The target is hemerythrin from Sulfurivirga.

Target sequence: MIKIVKYLQIKVAAMLYSPENMPRVAREDMNHTHEEEVALVNRIADAIEALELGDSRGDLVPLLDEWLAHTRAHFDSEHAIMEACGFPAYAVHRGEHERVFEILTQVIERYRKEGELAPLKQFVMETWPNWFDNHVNTMDFATAHFANMAEQQGKPF

Starting nanobody, numbered sequentially along the chain: QVQLVESGGGLVQAGGSLRLSCTASGYTGPFDLMAWYRQAPGKERELVAAIGDDGKALYADSVKGRFTISRDNTKNTVSLQMDSLKPEDTAVYYCNAIGYDEPELVFGMFWGQGTQVTVSS

This is the structural model for those sequences.
Amino acid sequence: MIKIVKYLQIKVAAMLYSPENMPRVAREDMNHTHEEEVALVNRIADAIEALELGDSRGDLVPLLDEWLAHTRAHFDSEHAIMEACGFPAYAVHRGEHERVFEILTQVIERYRKEGELAPLKQFVMETWPNWFDNHVNTMDFATAHFANMAEQQGKPF
Amino acid sequence: QVQLVESGGGLVQAGGSLRLSCTASGYTGPFDLMAWYRQAPGKERELVAAIGDDGKALYADSVKGRFTISRDNTKNTVSLQMDSLKPEDTAVYYCNAIGYDEPELVFGMFWGQGTQVTVSS
């Protein structure tokens, strides 16, 4: 009992997405952007949990605005990398970004305008972390290796 | 279960040729990206060549003009024709594929076990 409860409390109190468990790719500029986004998502997760406990001192809306802007810049930078190096699966990779960005925009807008916390919480706590882990380990992995190969050829990004 | 099986590695003299082949089983439809990576002793794994489902191919500078990647989407096969081989091409060569993993409803990335290529001088 006590051992299980202490373990569950540690896992719940730990960051939603541990930085040491963040998937990494063969480019530090991409890893750095991913680290910033994970840190921001963890702060958003903490703010949602605080709000549910009646603590609204951490204003959620500014964090969501920051997240939306960061995600736009994140995806745009990867699109520029892929365009510059002619990444063969660019359309598929971009399509994943467009799909997720649309969902992100919708859940943020519904919270901002209608106070719909449950869909936002589901996206932050489950949907986005699962998507992010998969996306970085597949499409970003390939993109980073391909971009590095192109840089060895002297092509600017 | 998606499995990638490489073949065609071996020992060859400098200036010789080898053809690597990789066939996927357990996957429906063409992969979005297929590639060959290599890893020499004490070095990081590096991309050698990649090919999209439309046949667009790109190569590392170190192999351009000597290596040719190709794929057969009907057989889910990717091949690497390696000509004018050099001792610095010695490495374990890995087949790689990325595509939508329908049972898991996410993208999957799949690796072969690798095949040794050794180029003697």

Everything said here about structures and binding comes from computational prediction, not from measurement.

The first mutant changed the binder's Tyr59 to Trp, in CDR2, and predicted affinity stayed about the same. Tyr59 had formed a hydrogen bond to the target's Gln153 through its backbone, and tryptophan kept that bond. A backbone interaction does not need a particular side chain, which may be why the larger ring made so little difference. Nearby, the binder's Leu58 gained contact with the target's Met149, while its Lys64 lost a hydrogen bond to Gln153. The starting design remained the current lead.

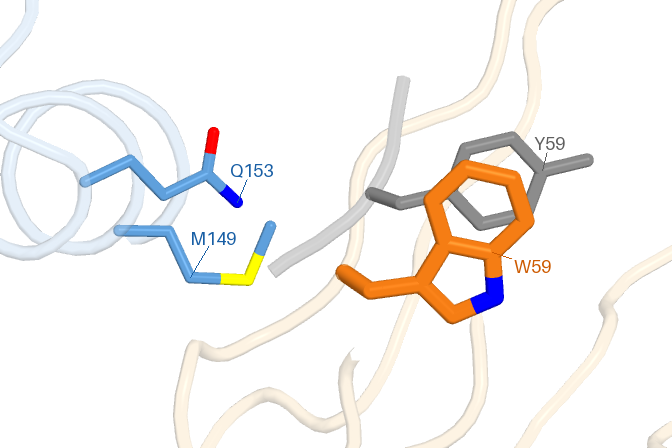
Tyr59 to Trp beside the target's Met149 and Gln153, with the old side chain in gray, the new one in orange and target residues in blue. These views use one predicted model apiece and draw its polar contacts as dashes; the text counts only contacts that most of the models share.

The mutant combining Asp53 to Ala in CDR2 with Ile98 to Leu in CDR3 showed better predicted binding. Position 53 had no stable contact with the target in either form. Ile98 had rested against the target's Met139, and leucine reached both Met139 and Thr138. Leucine is as large and as nonpolar as isoleucine but branches farther from the backbone, which may suit this helical surface better. The binder's Leu58 also exchanged contact with the target's Pro88 for Met149. Because the mutations came together, neither could be given the credit alone, and both were carried forward in what became the current lead.

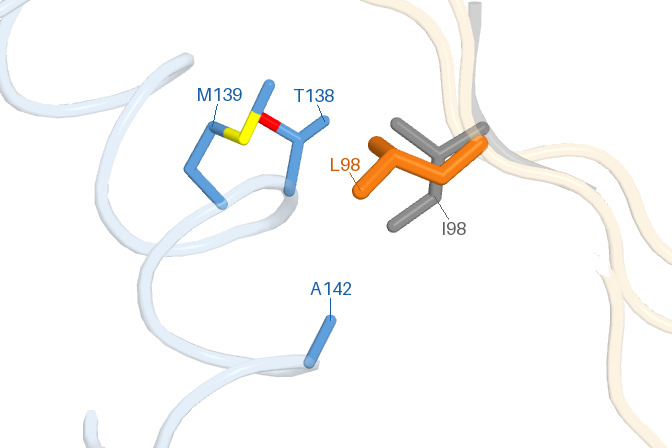
Ile98 to Leu with the target's Thr138, Met139 and Ala142.

Grafting Leu58 to Ala in CDR2 and Gly99 to Pro in CDR3 onto the current lead loosened its modelled grip on the target. Leu58 had lain against the target's Phe146, Met149, Ala150 and Gln153, of which alanine kept only Phe146. The whole binder also shifted. Pro99 met the target's Ile4, where glycine had had no lasting partner, and the binder's Val2, Tyr27 and Tyr100 picked up the target's Tyr7, Ile4 and Val92, respectively. Meanwhile, its Leu98 lost Thr138 and its Val106 lost Asn134. Proline restricts the backbone far more than glycine and may have reshaped CDR3, but the two mutations could not be judged separately. Neither was kept.

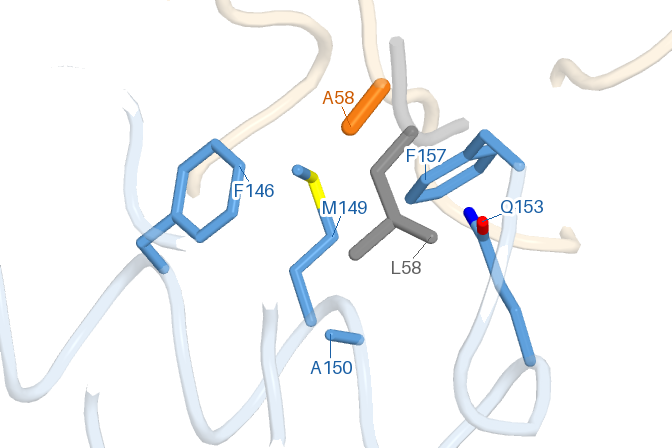
Leu58 to Ala with the target's Phe146, Met149, Ala150, Gln153 and Phe157.

Predicted binding was impaired by Gly52 to Asp, in CDR2. Glycine had only grazed Pro88, in a loop of the target, whereas aspartate sat against it. At the same time, the binder's Asp32 lost contact with the target's Val92. A proline ring offers a carboxylate neither a hydrogen-bond donor nor a positive charge, so the added contact may have cost more in lost hydration than it returned. Gly52 was retained.

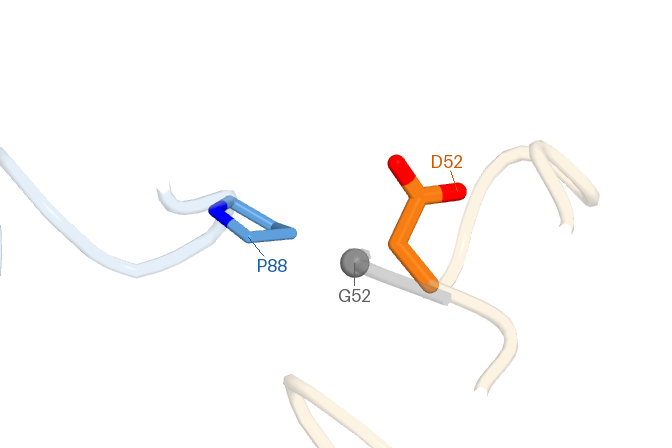
Gly52 to Asp next to the target's Pro88.

Next came Leu58 to Val together with Tyr59 to Arg, and predicted binding held. Valine stayed against the target's Phe146 and Met149 but no longer reached Ala150 or Gln153. Arginine preserved the backbone hydrogen bond to Gln153, just as tryptophan had. Unless the mutations offset each other, this suggested that neither leucine's full reach nor an aromatic ring at position 59 was essential. The current lead was unchanged.

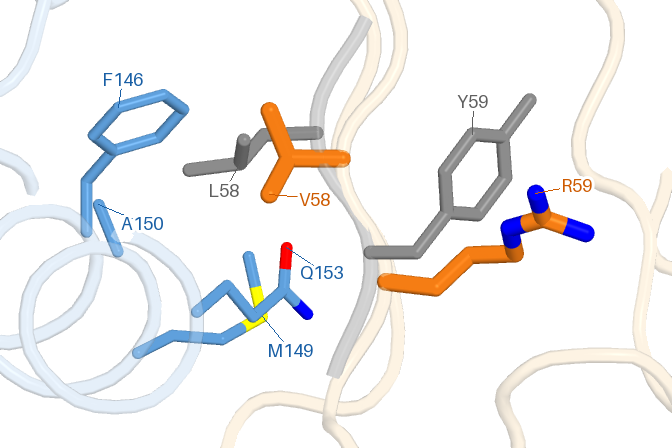
Leu58 to Val and Tyr59 to Arg with the target's Phe146, Met149, Ala150 and Gln153.

Changing Phe107 to Leu, in CDR3, lowered predicted affinity. The phenylalanine had touched the target's Val92, Glu96 and Met139 while its backbone hydrogen-bonded to Asn134. Leucine kept that bond, stayed near Glu96 and Met139 and added Thr138, but it lost Val92. Elsewhere, the binder's Tyr100 gained a hydrogen bond to Glu96, and its Val106 lost contact with Asn134. A broad, flat ring probably spanned these helical residues better than a smaller branched side chain could. Phe107 stayed.

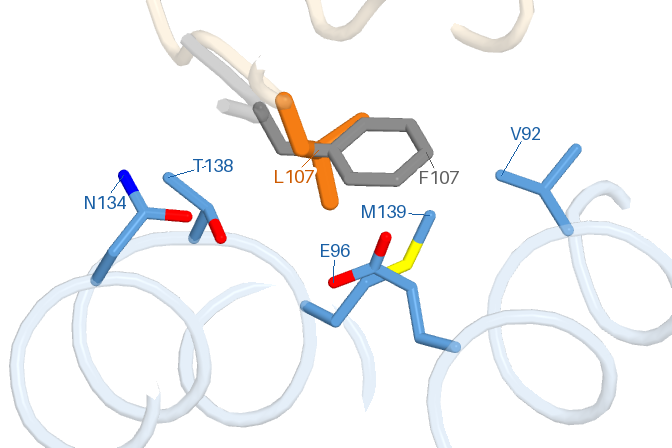
Phe107 to Leu among the target's Val92, Glu96, Asn134, Thr138 and Met139.

The Val106 to Arg mutant, also in CDR3, showed stronger predicted binding. Valine and arginine both lay against the target's Asn134, and no new hydrogen bond or salt bridge appeared, so the contacts did not explain the gain. One possibility is that a long, flexible side chain with a charged tip suits this polar spot, resting on the asparagine while its end stays in water. Arg106 became part of the current lead.

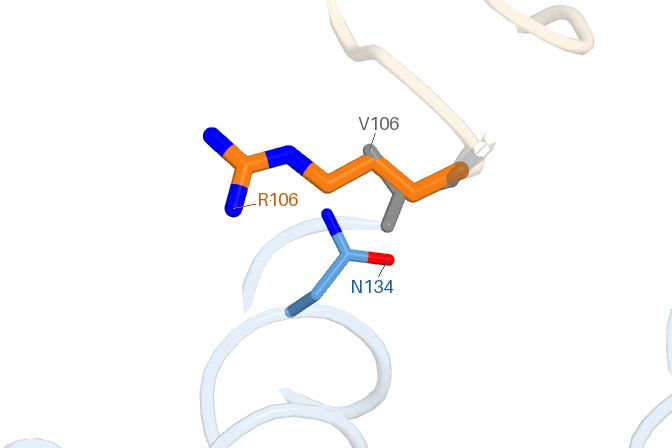
Val106 to Arg beside the target's Asn134.

Introducing Arg106 to Tyr into that design weakened its computed hold on the target. Tyrosine also touched the target's Asn134, so again the contacts gave no explanation. Since arginine had outperformed both a small branched residue and a large aromatic one, size alone was unlikely to be its advantage, and charge or flexibility seemed more plausible. Arg106 was kept.

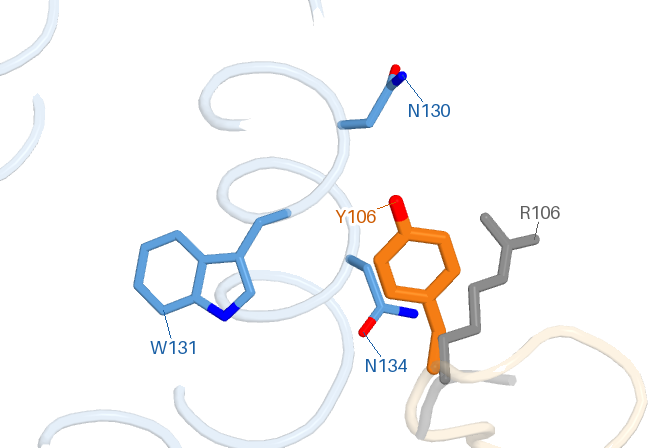
Arg106 to Tyr with the target's Asn130, Trp131 and Asn134.

With Ala50 to Trp in CDR2 and Leu98 to Gln in CDR3, predicted binding was severely impaired. Ala50 had touched only the target's Phe146, and tryptophan added Phe87 and Ala142. Glutamine merely brushed Thr138, Met139 and Ala142, where leucine had sat firmly against the first two. Losses spread across the interface: the binder's Leu58 came away from the target's Gln153, Ala60 from Met149, and Phe107 from Glu96. The bulky indole may have wedged the surfaces apart, and the polar amide may have been a poor partner for methionine, but the share of each was unknown. Both mutations were dropped.

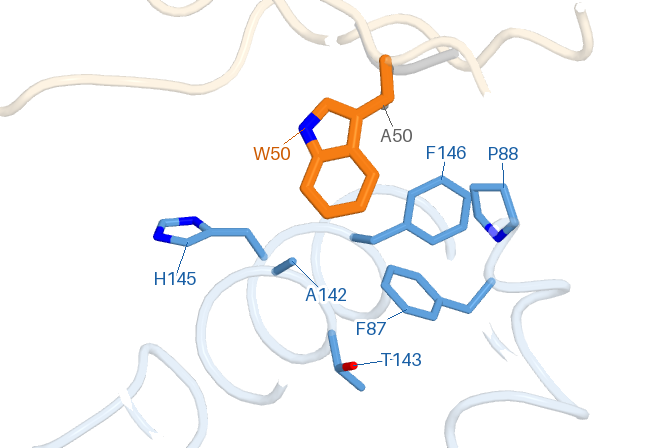
Ala50 to Trp with the target's Phe87, Pro88, Ala142, Thr143, His145 and Phe146.

The following mutant changed Phe107 to Asn, and predicted binding worsened. Asparagine formed a hydrogen bond to the target's Glu96 and retained both the backbone bond to Asn134 and the contact with Met139. Like leucine, however, it failed to reach Val92. A polar bond must compete with water, and this one apparently did not make up for the nonpolar surface that the ring had covered. The current lead kept its phenylalanine.

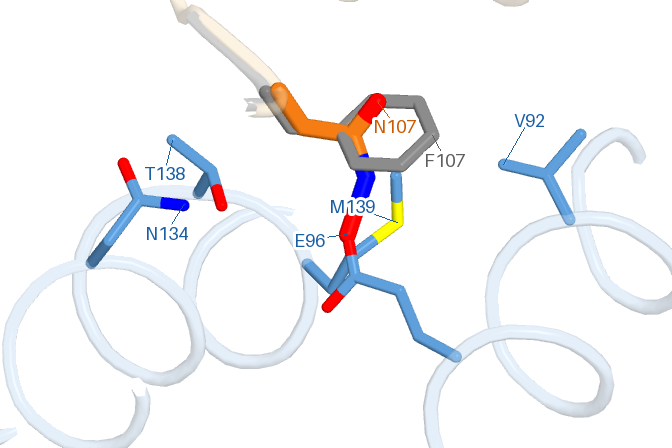
Phe107 to Asn among the target's Val92, Glu96, Asn134, Thr138 and Met139.

Pairing Leu58 to Val with Phe107 to Leu reduced predicted affinity. Each residue behaved as it had before. Val58 kept the target's Phe146 and Met149 while giving up Ala150 and Gln153, and Leu107 traded Val92 for Thr138 with its backbone bond to Asn134 intact. Leu107 had been unfavorable by itself, whereas Val58 had been tolerated alongside Arg59, so losing the ring was the likelier cause. Neither mutation was carried forward.

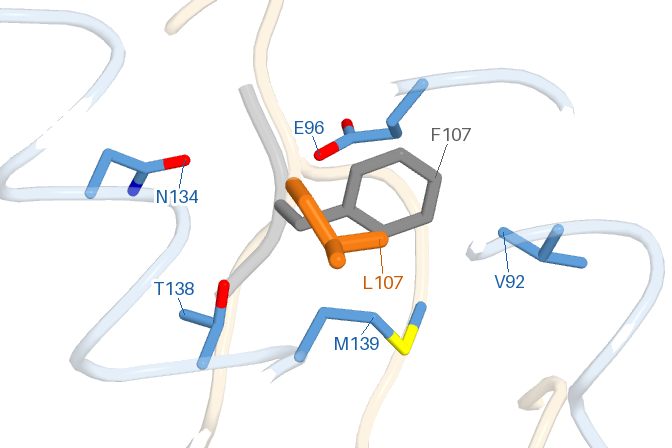
Phe107 to Leu, from the double mutant, with the target's Val92, Glu96, Asn134, Thr138 and Met139.

The mutant carrying Asp32 to Trp in CDR1 and Leu98 to Phe in CDR3 showed poorer predicted binding. Tryptophan touched the target's Val92, as aspartate had, and found no further partner. Phenylalanine kept Thr138 and Met139 and extended to Ala89 in the target's loop. In the binder's framework, however, Ala60 lost the target's Met149 and Asp61 lost Gln153. Extra bulk on one side of the interface may have eased the other side away, although either ring could have been responsible. The current lead stood.

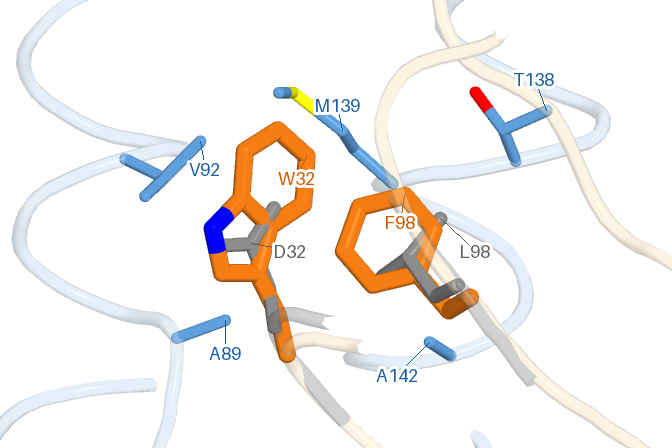
Leu98 to Phe and Asp32 to Trp with the target's Ala89, Val92, Thr138, Met139 and Ala142.

Placing Leu98 to Tyr alone on the current lead loosened its predicted grip. Tyrosine kept the target's Met139 and gained Ala142 but gave up Thr138, and the binder's Leu58 lost contact with the target's Gln153. This single mutation gave the cleanest evidence about position 98. Read alongside the glutamine and phenylalanine mutants, it suggested that the site suits a medium-sized aliphatic side chain better than a ring or a polar group. Leu98 was retained.

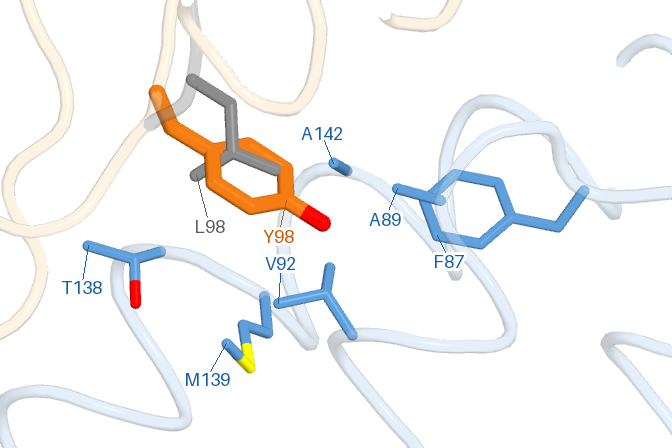
Leu98 to Tyr with the target's Phe87, Ala89, Val92, Thr138, Met139 and Ala142.

Predicted binding was improved by Leu58 to Gly. Leucine's contacts with the target's Phe146, Met149, Ala150 and Gln153 dwindled to a faint touch on the first two, while the binder's Lys56 gained contact with Gly86 in the target's loop. Removing the side chain, or freeing the backbone, may have let CDR2 settle toward that loop. This was not a simple preference for smaller residues, since valine and alanine had brought no gain, although both were tested only alongside other mutations. Gly58 joined the current lead.

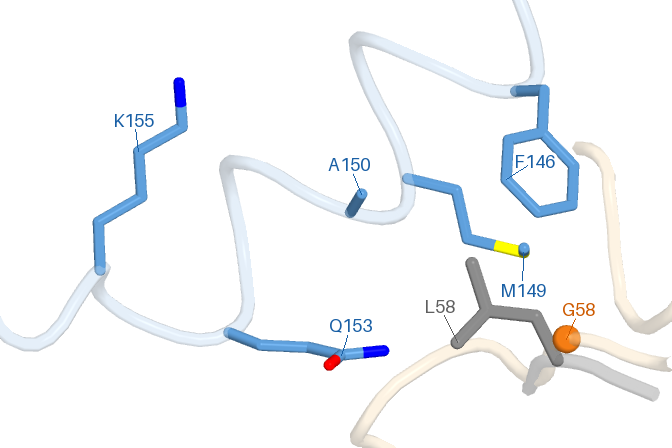
Leu58 to Gly with the target's Phe146, Met149, Ala150, Gln153 and Lys155.

With Tyr59 to Phe, predicted binding held about level. The backbone hydrogen bond to the target's Gln153 disappeared, and phenylalanine only skimmed Met149. The contacts did not show why removing a side-chain hydroxyl should disturb a backbone bond. Still, the result suggested that this bond contributed little here, and tryptophan, arginine and phenylalanine had now all been tolerated at this position. Tyr59 stayed in place.

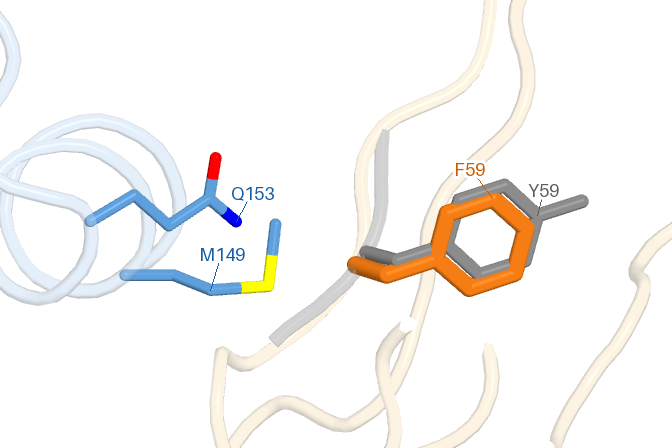
Tyr59 to Phe beside the target's Met149 and Gln153.

The best design overall carried Asp53 to Ala, Leu58 to Gly, Ile98 to Leu and Val106 to Arg. It was predicted to bind far better than the starting nanobody, and its interface was modelled with confidence.

Final sequence: QVQLVESGGGLVQAGGSLRLSCTASGYTGPFDLMAWYRQAPGKERELVAAIGADGKAGYADSVKGRFTISRDNTKNTVSLQMDSLKPEDTAVYYCNALGYDEPELRFGMFWGQGTQVTVSS

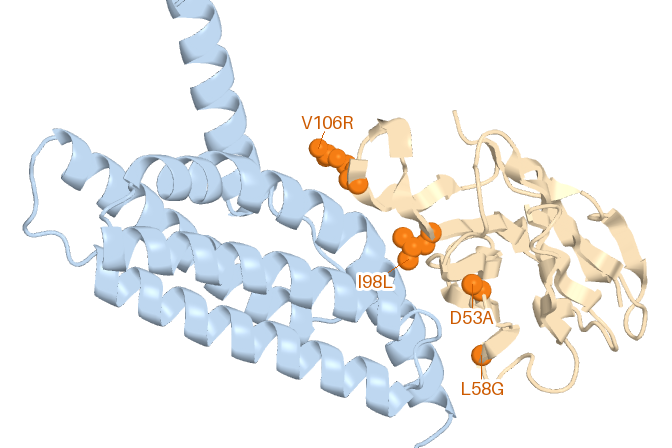
The whole final complex, with the target in pale blue, the binder in pale orange and the side chains that differ from the start as orange spheres.

The predictions favor a binder that covers this target's largely nonpolar helical surface without crowding it. In CDR3, they favor phenylalanine at 107 to span the target's Val92, Glu96 and Met139, with a backbone bond to Asn134. They also favor arginine at 106 beside Asn134, and leucine at 98 against Thr138 and Met139. In CDR2, they favor glycine at 52 and 58 and, less certainly, a small residue at 50 facing Phe146, while position 59 is permissive.

The rest of the modelled interface came from binder residues that were never varied, so their preferences remain untested. Tyr37, Leu47, Met109 and Trp111 together covered the target's Thr138, Phe141, His145, Phe146 and Met149. Leu33 and Lys56 met the loop from Gly86 to Pro88, and Ala60, Asp61 and Lys64 met Met149 and Gln153.

The predictions argue against leucine or asparagine at 107, tyrosine at 98 or 106, and aspartate at 52. Tryptophan at 32 or 50, glutamine or phenylalanine at 98, and proline at 99 are also suspect, though each appeared only in a double mutant. Added contacts were no guarantee of better predicted binding, especially when they came at the expense of contacts elsewhere.